Substitutions in a nanobody directed at a putative acetyltransferase

The target was a putative acetyltransferase from Alphaproteobacteria.

Target sequence: MSAQALPAPALRPFLPADVPELAGIFRESIAELTGEDYSEAQQEAWMMLADDEQAFGAMLAGMLTIVATIGGMPVGFAALKGADHIDMIYVHPEFARRGVGSALCDALEKLAGARAAKRLTTDASDTARPFFERRGYLAQHRNTVMRGEEWLGSTRMEKALPAAGEGPAS

Starting nanobody, numbered sequentially along the chain: QVQLVESGGGLVQAGGSLRLSCAASGFTFDDYWVAWFRRAPGKEREFVAAIIILEGFLFYTDSVKGRFTISRDHAKNTVSLQMNSLRPEDTAVYYCATRIIGKNKLYWGQGTRVTVSA

Modelled complex:
């Protein structure tokens, strides 16, 4: 029992009671990880999405949202919109180098494939783009979205998923 | 109206096994997840295991991984939790839960008590 390595992240479905902690993770991730790519005004505007926790929770509940935990404590989350779009992926800054983002993305890729998606898409922030590139996502085009009074650039990225193999004949 | 009913709890010695069952009425376990939670004396409810029914994806908290197995019986519209190698710290009331289409809240069963003696 001595100095065991911290446990690998465990995944579970989103629960309504998670909303305050996930809103915190969302804000901390943006505040601590994106400053080389976005101005403080852009970061503040982006973080505003979590200001109304009821609306934030309803948005997460409307998607297939997976929470990563360590020792039962939420440390990251990701959301699949529909069958084929990664809408959100956020990891608490203190856990960013612990494989949490990869575990979340792996889960969403498997779920999308199981739902017969031929490709998985995301609109990656400039900060997140290298993560998706390392995972085999390819840039398609630039987008700009309005958050409050700010415009934030992002890149539509796609990854082809392996064919499911055989059709329903089996 | 959604109803979930757990069964299968009881008293067991450490190292033993129990199988919990969660029966649904008022809906079918379709495109939604079903999960088991537990509440030990004096503690908050904690997540144990979940299954996304159609995709068959399984989730487990670390402390039960390799010992507990969640599964679905499509014919009976039930979800089961097979609990092996039970430990005293698994003592708790076990609840199943699900989320209804279009609602942002969980629906809970009444719970079934599991007691693991040393």
């Amino acid at each position: 029992m001595s100095a065991q390595a911290l446990p690998a992240p465990a995944l579970r479905p989103f629960l309504p009671a998670d909303v305050p902690e996930l809103a915190g993770i969302f804000r901390e991730s943006i505040a601590e990880l994106t400053g080389e790519d976005y101005s403080e005004a852009q970061q503040e505007a982006w973080m505003m999405l979590a200001d109304d926790e009821q609306a934030f929770g309803a948005m997460l509940a409307g998607m297939l949202t997976i929470v990563a935990t360590i020792g039962g404590m939420p440390v990251g989350f990701a959301a699949l919109k529909g069958a084929d779009h990664i809408d959100m992926i956020y990891v608490h800054p203190e856990f960013a180098r612990r494989g949490v983002g990869s575990a979340l993305c792996d889960a969403l890729e498997k779920l999308a494939g199981a739902r017969a998606a031929k490709r998985l898409t995301t609109d990656a922030s400039d900060t997140a783009r290298p993560f998706f590139e390392r995972r085999g996502y390819l840039a398609q085009h630039r987008n700009t979205v309005m958050r409050g009074e700010e415009w934030l650039g992002s890149t539509r990225m796609e990854k082809a998923l392996p064919a499911a193999g055989e059709g329903p004949a089996s | 109206q959604v109803q979930l009913v757990e069964s299968g709890g009881g008293l067991v010695q450490a190292g033993g096994s129990l199988r919990l069952s969660c029966a649904a009425s008022g809906f079918t376990f379709d495109d939604y997840w079903v999960a088991w939670f537990r509440r030990a004396p004096g503690k908050e409810r904690e997540f144990v295991a979940a299954i996304i029914i159609l995709e068959g994806f399984l989730f487990y908290t670390d402390s039960v991984k390799g010992r507990f197995t969640i599964s679905r019986d499509h014919a009976k519209n039930t979800v089961s939790l097979q609990m092996n190698s039970l430990r005293p710290e698994d003592t708790a009331v076990y609840y199943c839960a699900t989320r209804i289409i279009g609602k942002n809240k969980l629906y809970w069963g009444q719970g079934t008590r599991v007691t693991v003696s040393a």

Nothing was measured at the bench, and the structures and all effects on binding are computed predictions.

Step 1, F59N/N104S, ranked far lower than the starting design, which remained the template. In the binder's CDR2, Phe59 had lain against Leu11, Arg12, Pro13 and Ile66 of the target, while Asn104 in CDR3 had touched target Ala61. The variant could not be placed on the target with any confidence, so there were no new contacts to read. Trading a well-packed aromatic ring for a small polar amide seemed the likelier cause, although the two substitutions were not separated.

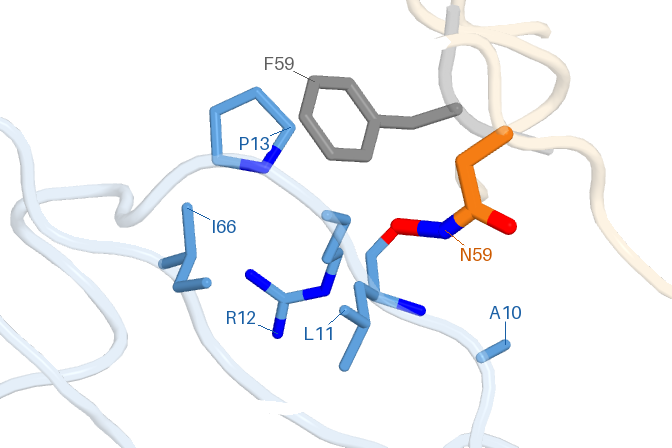
F59N is shown beside target Leu11, Arg12, Pro13 and Ile66, with the old side chain in gray, the new one in orange and target residues in blue. Here and below, any dashes link polar atoms that lie close in one sampled model; the discussion ignores those that don't recur across predictions.

In step 2, I52F was predicted to be tolerated, with no clear change in rank. Ile52 in CDR2 had contacted target Leu64, and the larger phenylalanine reached target Pro13 as well. However, binder Phe59 lost its contact with target Ile66, so the gain at one position may have been paid for at another. The substitution was not kept.

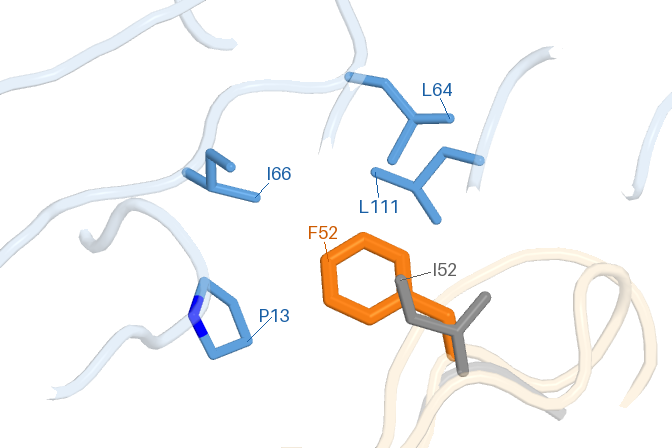
I52F is shown with target Pro13, Leu64, Ile66 and Leu111.

Step 3 made F57L/R99Y, and the predicted effect was negative. Phe57 in CDR2 had covered Lys110 and Leu111 on a target helix, whereas leucine held only Leu111. In CDR3, Tyr99 touched target Phe14 and Ala61 but lacked the hydrogen bond that Arg99 had donated to the Ala61 backbone. Elsewhere, binder Trp33 let go of target Leu15. A new salt bridge from binder Asp31 to target Arg115 and a contact from binder Ile52 to target Leu111 apparently did not make up for these losses, and the template was unchanged.

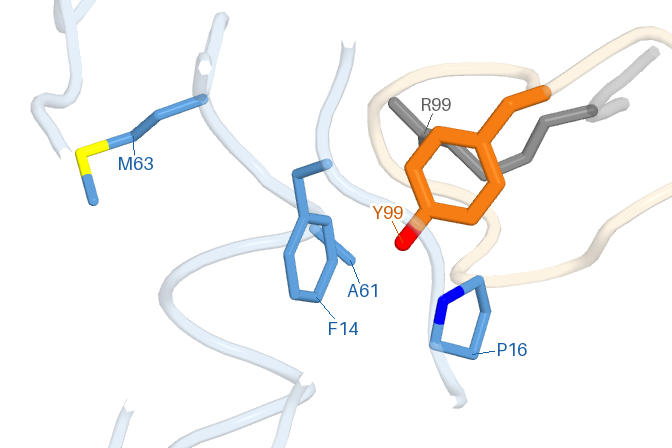
R99Y is shown with target Phe14, Pro16, Ala61 and Met63.

W33F/K103E, in step 4, ranked about level with the template and was not carried forward. Phenylalanine at CDR1 position 33 met target Pro13 and Leu15 just as tryptophan had, suggesting that a single ring was enough for this patch. Lys103 in CDR3 had made no consistent contact, and glutamate only grazed target Ala61, so the reversed charge had little to act on.

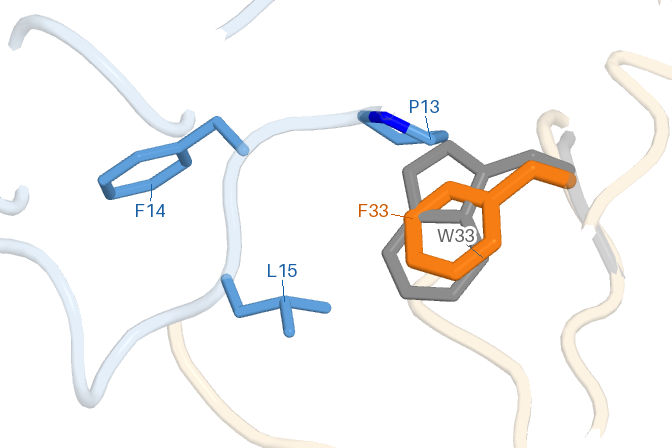
W33F is shown with target Pro13, Phe14 and Leu15.

Step 5 introduced F57Q alone, giving what was expected to be a weaker binder, and it was dropped. The phenyl ring had rested on target Lys110 and Leu111, and with glutamine no reliable binding geometry emerged. A broad nonpolar face suits a leucine and the aliphatic stem of a lysine. A preference for such a face would fit both this result and the reduced contact of binder Leu57 in step 3.

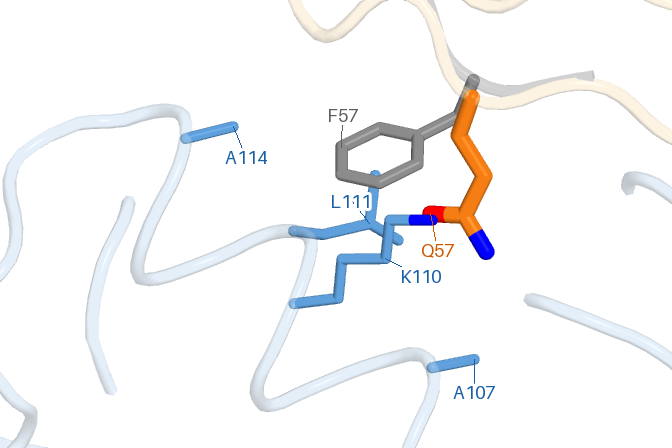
F57Q is shown with target Ala107, Lys110, Leu111 and Ala114.

Step 6 combined W33F/I52F and was predicted to stabilize the complex. Binder Phe33 preserved the contacts with target Pro13 and Leu15. Where the isoleucine had touched only target Leu64, binder Phe52 now sat among Pro13, Leu64, Ile66 and Leu111, and binder Phe57 additionally reached target Ala107. Neither substitution had raised the rank in its earlier appearance, so the smaller ring at 33 may have let the larger residue at 52 settle into this hydrophobic patch. The double variant became the template.

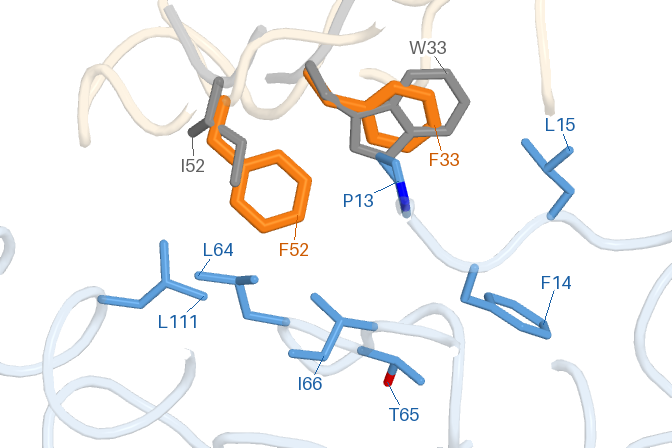
I52F and W33F are shown with target Pro13, Leu15, Leu64, Ile66 and Leu111.

For K103E/N104F, in step 7, the predicted effect was neutral. Neither lysine nor glutamate at binder position 103 engaged the target consistently. Binder Phe104 spread over target Pro16, Val19, Gly57 and Ala61, where asparagine had met only Ala61. The contacts did not explain why this extra packing brought no advantage, and the pair was left out.

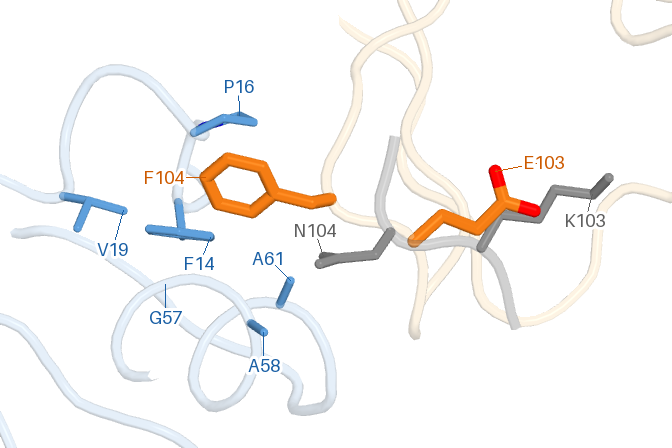
N104F and K103E are shown with target Pro16, Val19, Gly57 and Ala61.

Step 8, F52I/L54R, ranked higher and became the template, which now differed from the start by W33F/L54R. The reason was not evident from the interface. Binder Ile52 retained target Leu64 and Leu111 but gave up Pro13 and Ile66, and CDR2 position 54 had no lasting contact as either leucine or arginine. The only gain was between binder Arg99 and target Phe14. An arginine may simply have suited an exposed loop position better than a leucine did.

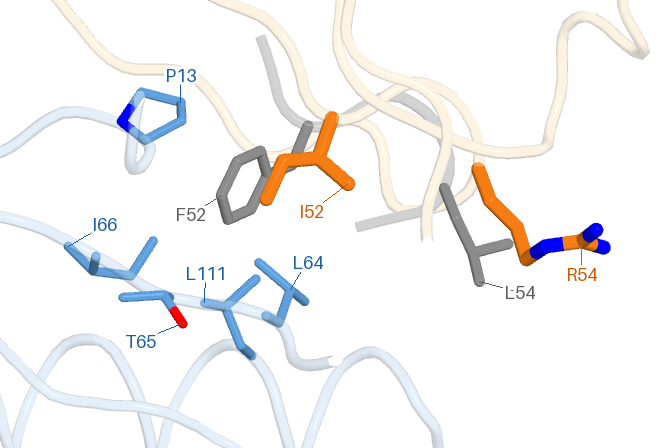
F52I and L54R are shown with target Pro13, Leu64, Ile66 and Leu111.

In step 9, G102V was predicted to be damaging and was discarded. Gly102 in CDR3 had formed a main-chain hydrogen bond with the backbone of target Ala61, whereas valine made no persistent contact. Glycine allows close approach and backbone angles that a beta-branched residue adopts poorly, and either property could have been needed to make that bond.

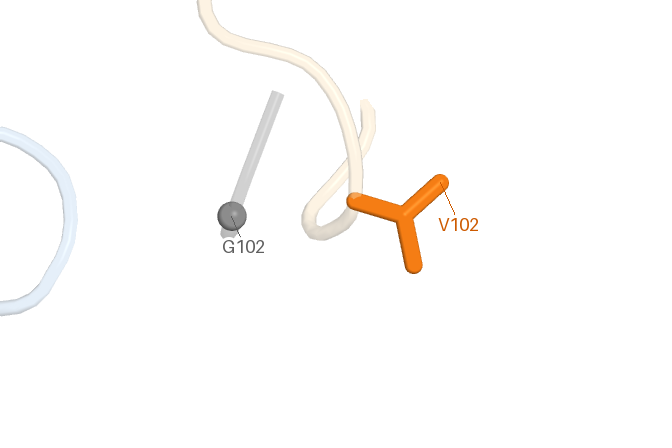
G102V is shown with the old binder laid onto the new pose and no target residue near enough to draw.

Step 10 applied I52F to the template carrying Phe33 and Arg54, and the predicted effect was strongly positive. The ring added target Pro13 and Ile66 to the Leu64 and Leu111 already contacted by isoleucine, probably filling the space between the target's strands and helix more completely. Binder Asp31 also gained a salt bridge to target Arg115, and binder Glu55 came against target Leu64. This variant became the template. It differed from the step 6 design only by L54R, so the arginine too was predicted to be advantageous in this setting.

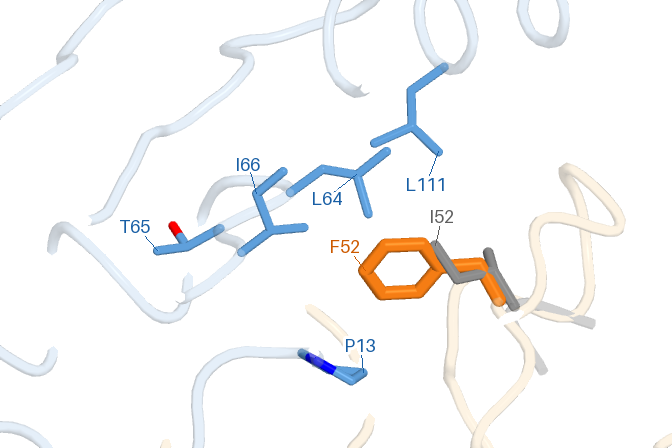
I52F is shown among target Pro13, Leu64, Thr65, Ile66 and Leu111.

Step 11 put K103E/N104F on this template, and the variant ranked lower. Binder residue 103 only brushed target Ala61, before and after. Binder Asn104 had contacted target Pro16 and Ala61, while Phe104 covered Phe14, Pro16, Val19 and Gly57 but left Ala61. The binder also lost the Asp31 salt bridge to target Arg115 and the Arg99 hydrogen bond to the backbone of target Phe14, and its Ile101 shifted from target Leu64 to Gly62. The wider nonpolar contact seemed to have come at the expense of polar interactions elsewhere, and the pair was not retained.

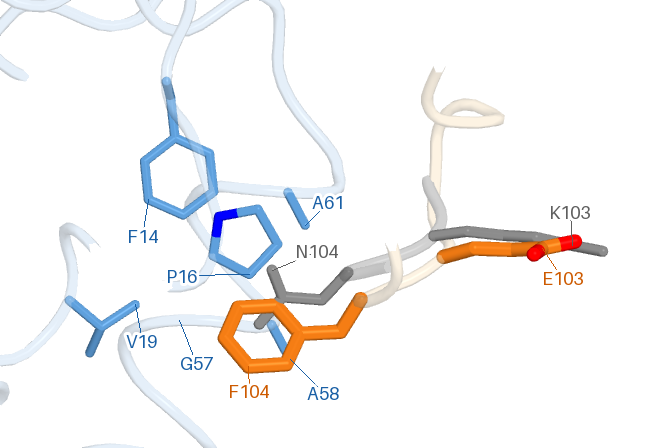
N104F and K103E are shown with target Phe14, Pro16, Val19, Gly57 and Ala61.

F59Y/L106F, in step 12, was predicted to destabilize the complex severely, and the template stood. Binder Phe59 had been seated on target Leu11, Arg12, Pro13 and Ile66, and Leu106 in CDR3 on target Leu15 and Pro16. The variant had no trustworthy pose. A hydroxyl forced into a snug, largely nonpolar site could have been responsible, but so could the added bulk at 106.

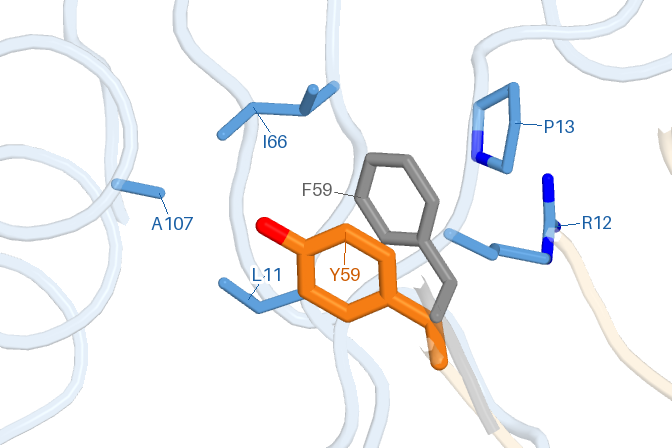
F59Y is shown with target Leu11, Arg12, Pro13, Ile66 and Ala107.

Step 13, F33I/F52Y, was predicted to be tolerated but no better, so it was not adopted. Binder Ile33 kept target Pro13 and lost Leu15. Binder Tyr52 held target Pro13, Leu64 and Leu111, exchanging the Ile66 contact for a hydrogen bond to the backbone of Thr65. Packing of binder Glu55 against target Leu64 and of binder Arg99 against target Ala61 also disappeared. The new hydrogen bond may have offset the thinner packing, though neither substitution was examined alone.

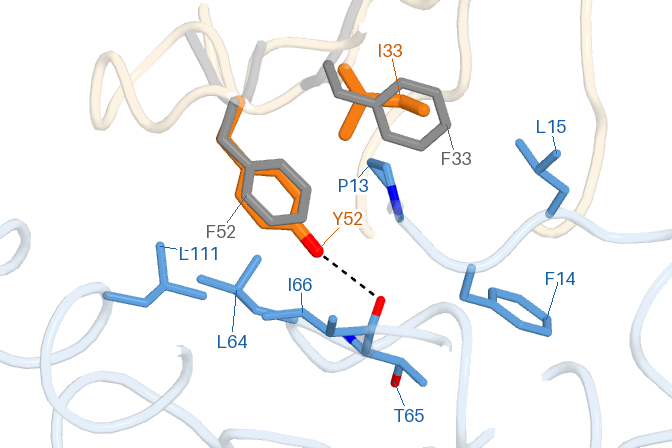
F52Y and F33I are shown with target Pro13, Leu15, Leu64, Thr65, Ile66 and Leu111.

With F52I/R54A, step 14 gave what was expected to be a much weaker binder, and it was set aside. Of the target patch formed by Pro13, Leu64, Ile66 and Leu111, isoleucine reached only Leu64. Binder Arg54 had been close to target Arg115, and alanine, which made no stable contact, removed that pairing of like charges without rescuing the design. The binder's Asp31 salt bridge was lost too, as were the contacts of its Glu55 and Ile101 with target Leu64. Given step 10, losing the ring probably accounted for much of the drop.

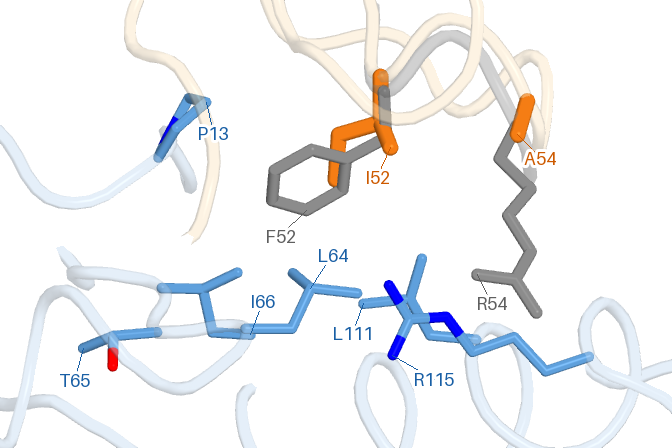
F52I and R54A are shown with target Pro13, Leu64, Ile66, Leu111 and Arg115.

Step 15, R99A/L106F, ranked far lower and left the template as it was. Binder Arg99 had hydrogen-bonded to the backbone of target Phe14 and Ala61 and leaned on Pro16 and Ala61, and alanine did none of this. Binder Phe106 added target Phe14 and Ala61 to the leucine's contacts with Leu15 and Pro16. Meanwhile binder Asn104 moved from target Pro16 to Ala58, and binder Glu55 and Phe59 lost target Leu64 and Ile66, respectively. Nonpolar bulk apparently could not replace the arginine's hydrogen bonds, although L106F, also present in step 12, may have done harm of its own.

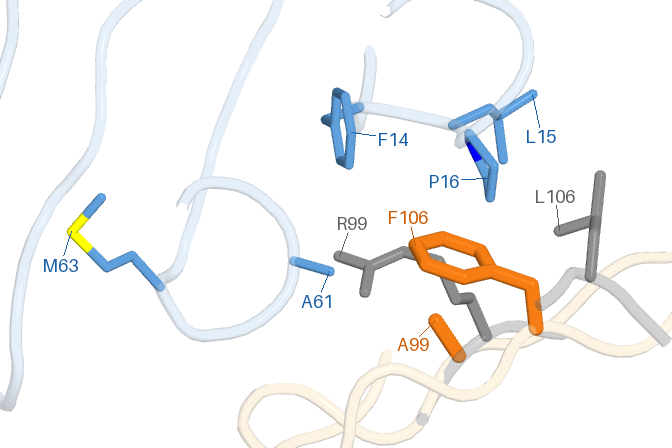
L106F and R99A are shown with target Phe14, Leu15, Pro16 and Ala61.

In step 16, F33W/G102N was predicted to be highly damaging and was not kept. Binder Trp33 touched target Pro13 and Leu15 as phenylalanine had, but binder Asn102 lost the glycine's backbone hydrogen bond to target Ala61. Binder Arg99 gave up its bond to target Phe14 and its contact with Pro16, and binder Glu55 left target Leu64. The loss at 102 echoed G102V, while tryptophan may also have been a poorer neighbor for binder Phe52, as steps 2 and 6 had suggested.

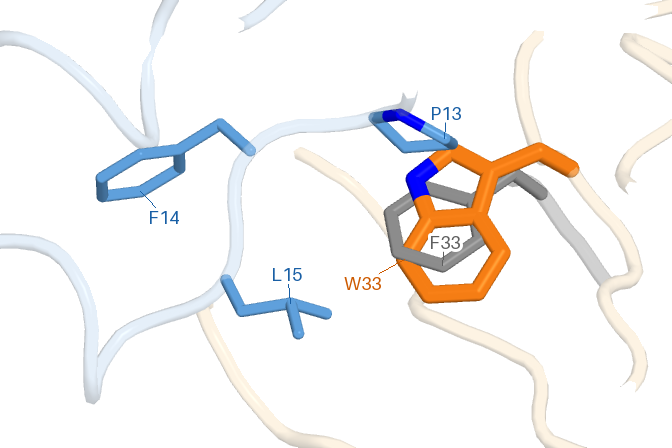
F33W is shown with target Pro13, Phe14 and Leu15.

Step 17, F29S/N104F, was predicted to be advantageous and became the template. Binder Phe104 kept the asparagine's contacts with target Pro16 and Ala61 and added Phe14, Val19 and Gly57, this time without the polar losses of step 11. Binder Arg54 also came to lie against target Arg115. Position 29 in CDR1 had no regular contact with the target as either residue. The new aromatic packing was a plausible explanation, but N104F had not helped when paired with K103E and was never made alone, so an indirect contribution from F29S could not be excluded.

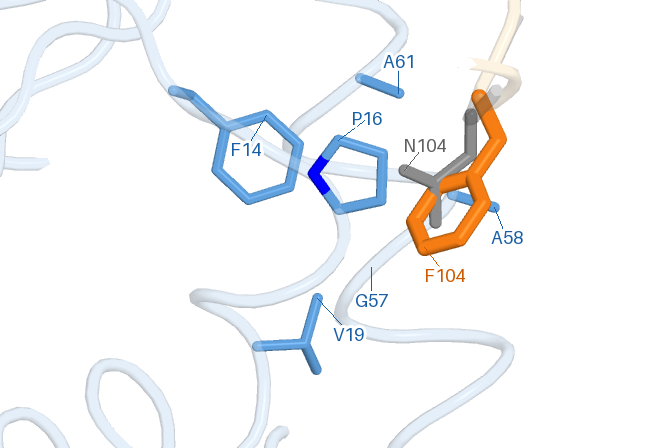
N104F is shown with target Phe14, Pro16, Val19, Gly57 and Ala61.

For E55K/G56L, in step 18, the predicted effect was strongly negative, and the pair was rejected. Glu55 in CDR2 had formed a salt bridge with target Arg115 while lying along Leu64, Leu111, Ala114 and Arg115 itself. Lysine retained only Ala114, as might be expected of a positive charge brought toward an arginine. Binder Arg54 and Arg99 also lost their packing against target Arg115 and Phe14, respectively. Binder residue 56 made no sustained contact in either form, but replacing a glycine could have strained the loop.

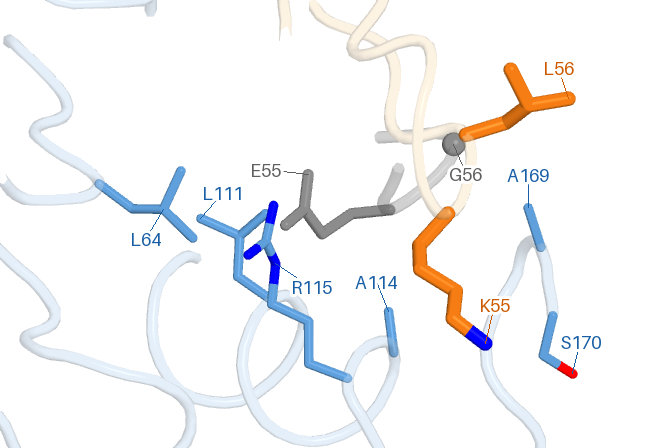
E55K and G56L are shown with target Leu64, Leu111, Ala114 and Arg115.

The best design overall was that of step 17, which carried F29S/W33F/I52F/L54R/N104F, ranked far higher than the start and had a confidently predicted interface.

Final sequence: QVQLVESGGGLVQAGGSLRLSCAASGFTSDDYFVAWFRRAPGKEREFVAAIFIREGFLFYTDSVKGRFTISRDHAKNTVSLQMNSLRPEDTAVYYCATRIIGKFKLYWGQGTRVTVSA

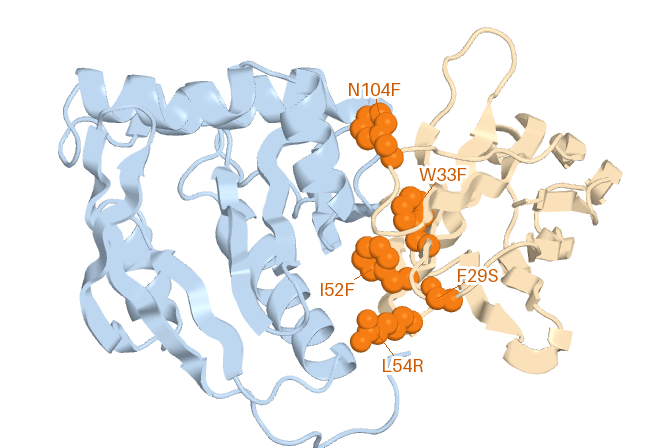
The whole final complex is shown with the target in pale blue, the binder in pale orange and the side chains that differ from the start as orange spheres.

Taken together, the predictions favored a binder that laid aromatic rings over the target's nonpolar surface. Binder Phe52 occupied the patch of target Pro13, Leu64, Ile66 and Leu111, and did best beside phenylalanine rather than tryptophan at 33, although Tyr52 with Ile33 was tolerated. Binder Phe59 covered the target strand from Leu11 to Pro13, and binder Phe57 the helix at Lys110 and Leu111, with the binder's Phe37, Phe47, Ala50, Ile101 and Leu106 completing the packing. Phenylalanine at 104 extended that surface, but was favored only in the company of Ser29.

The favored polar features of the binder were acidic residues at 55 and 31 facing target Arg115, arginine at 99 to bond with the backbone of target Phe14 and Ala61, and glycine at 102 for its main-chain bond to the same alanine. Arginine was preferred to leucine at 54, for reasons the contacts left unclear. The predictions argued against polar amides at 57 or 59, a positive charge at 55, any replacement tried for Arg99 or Gly102, and extra bulk at 59 or 106, with the caution that most of these were seen only alongside a second substitution.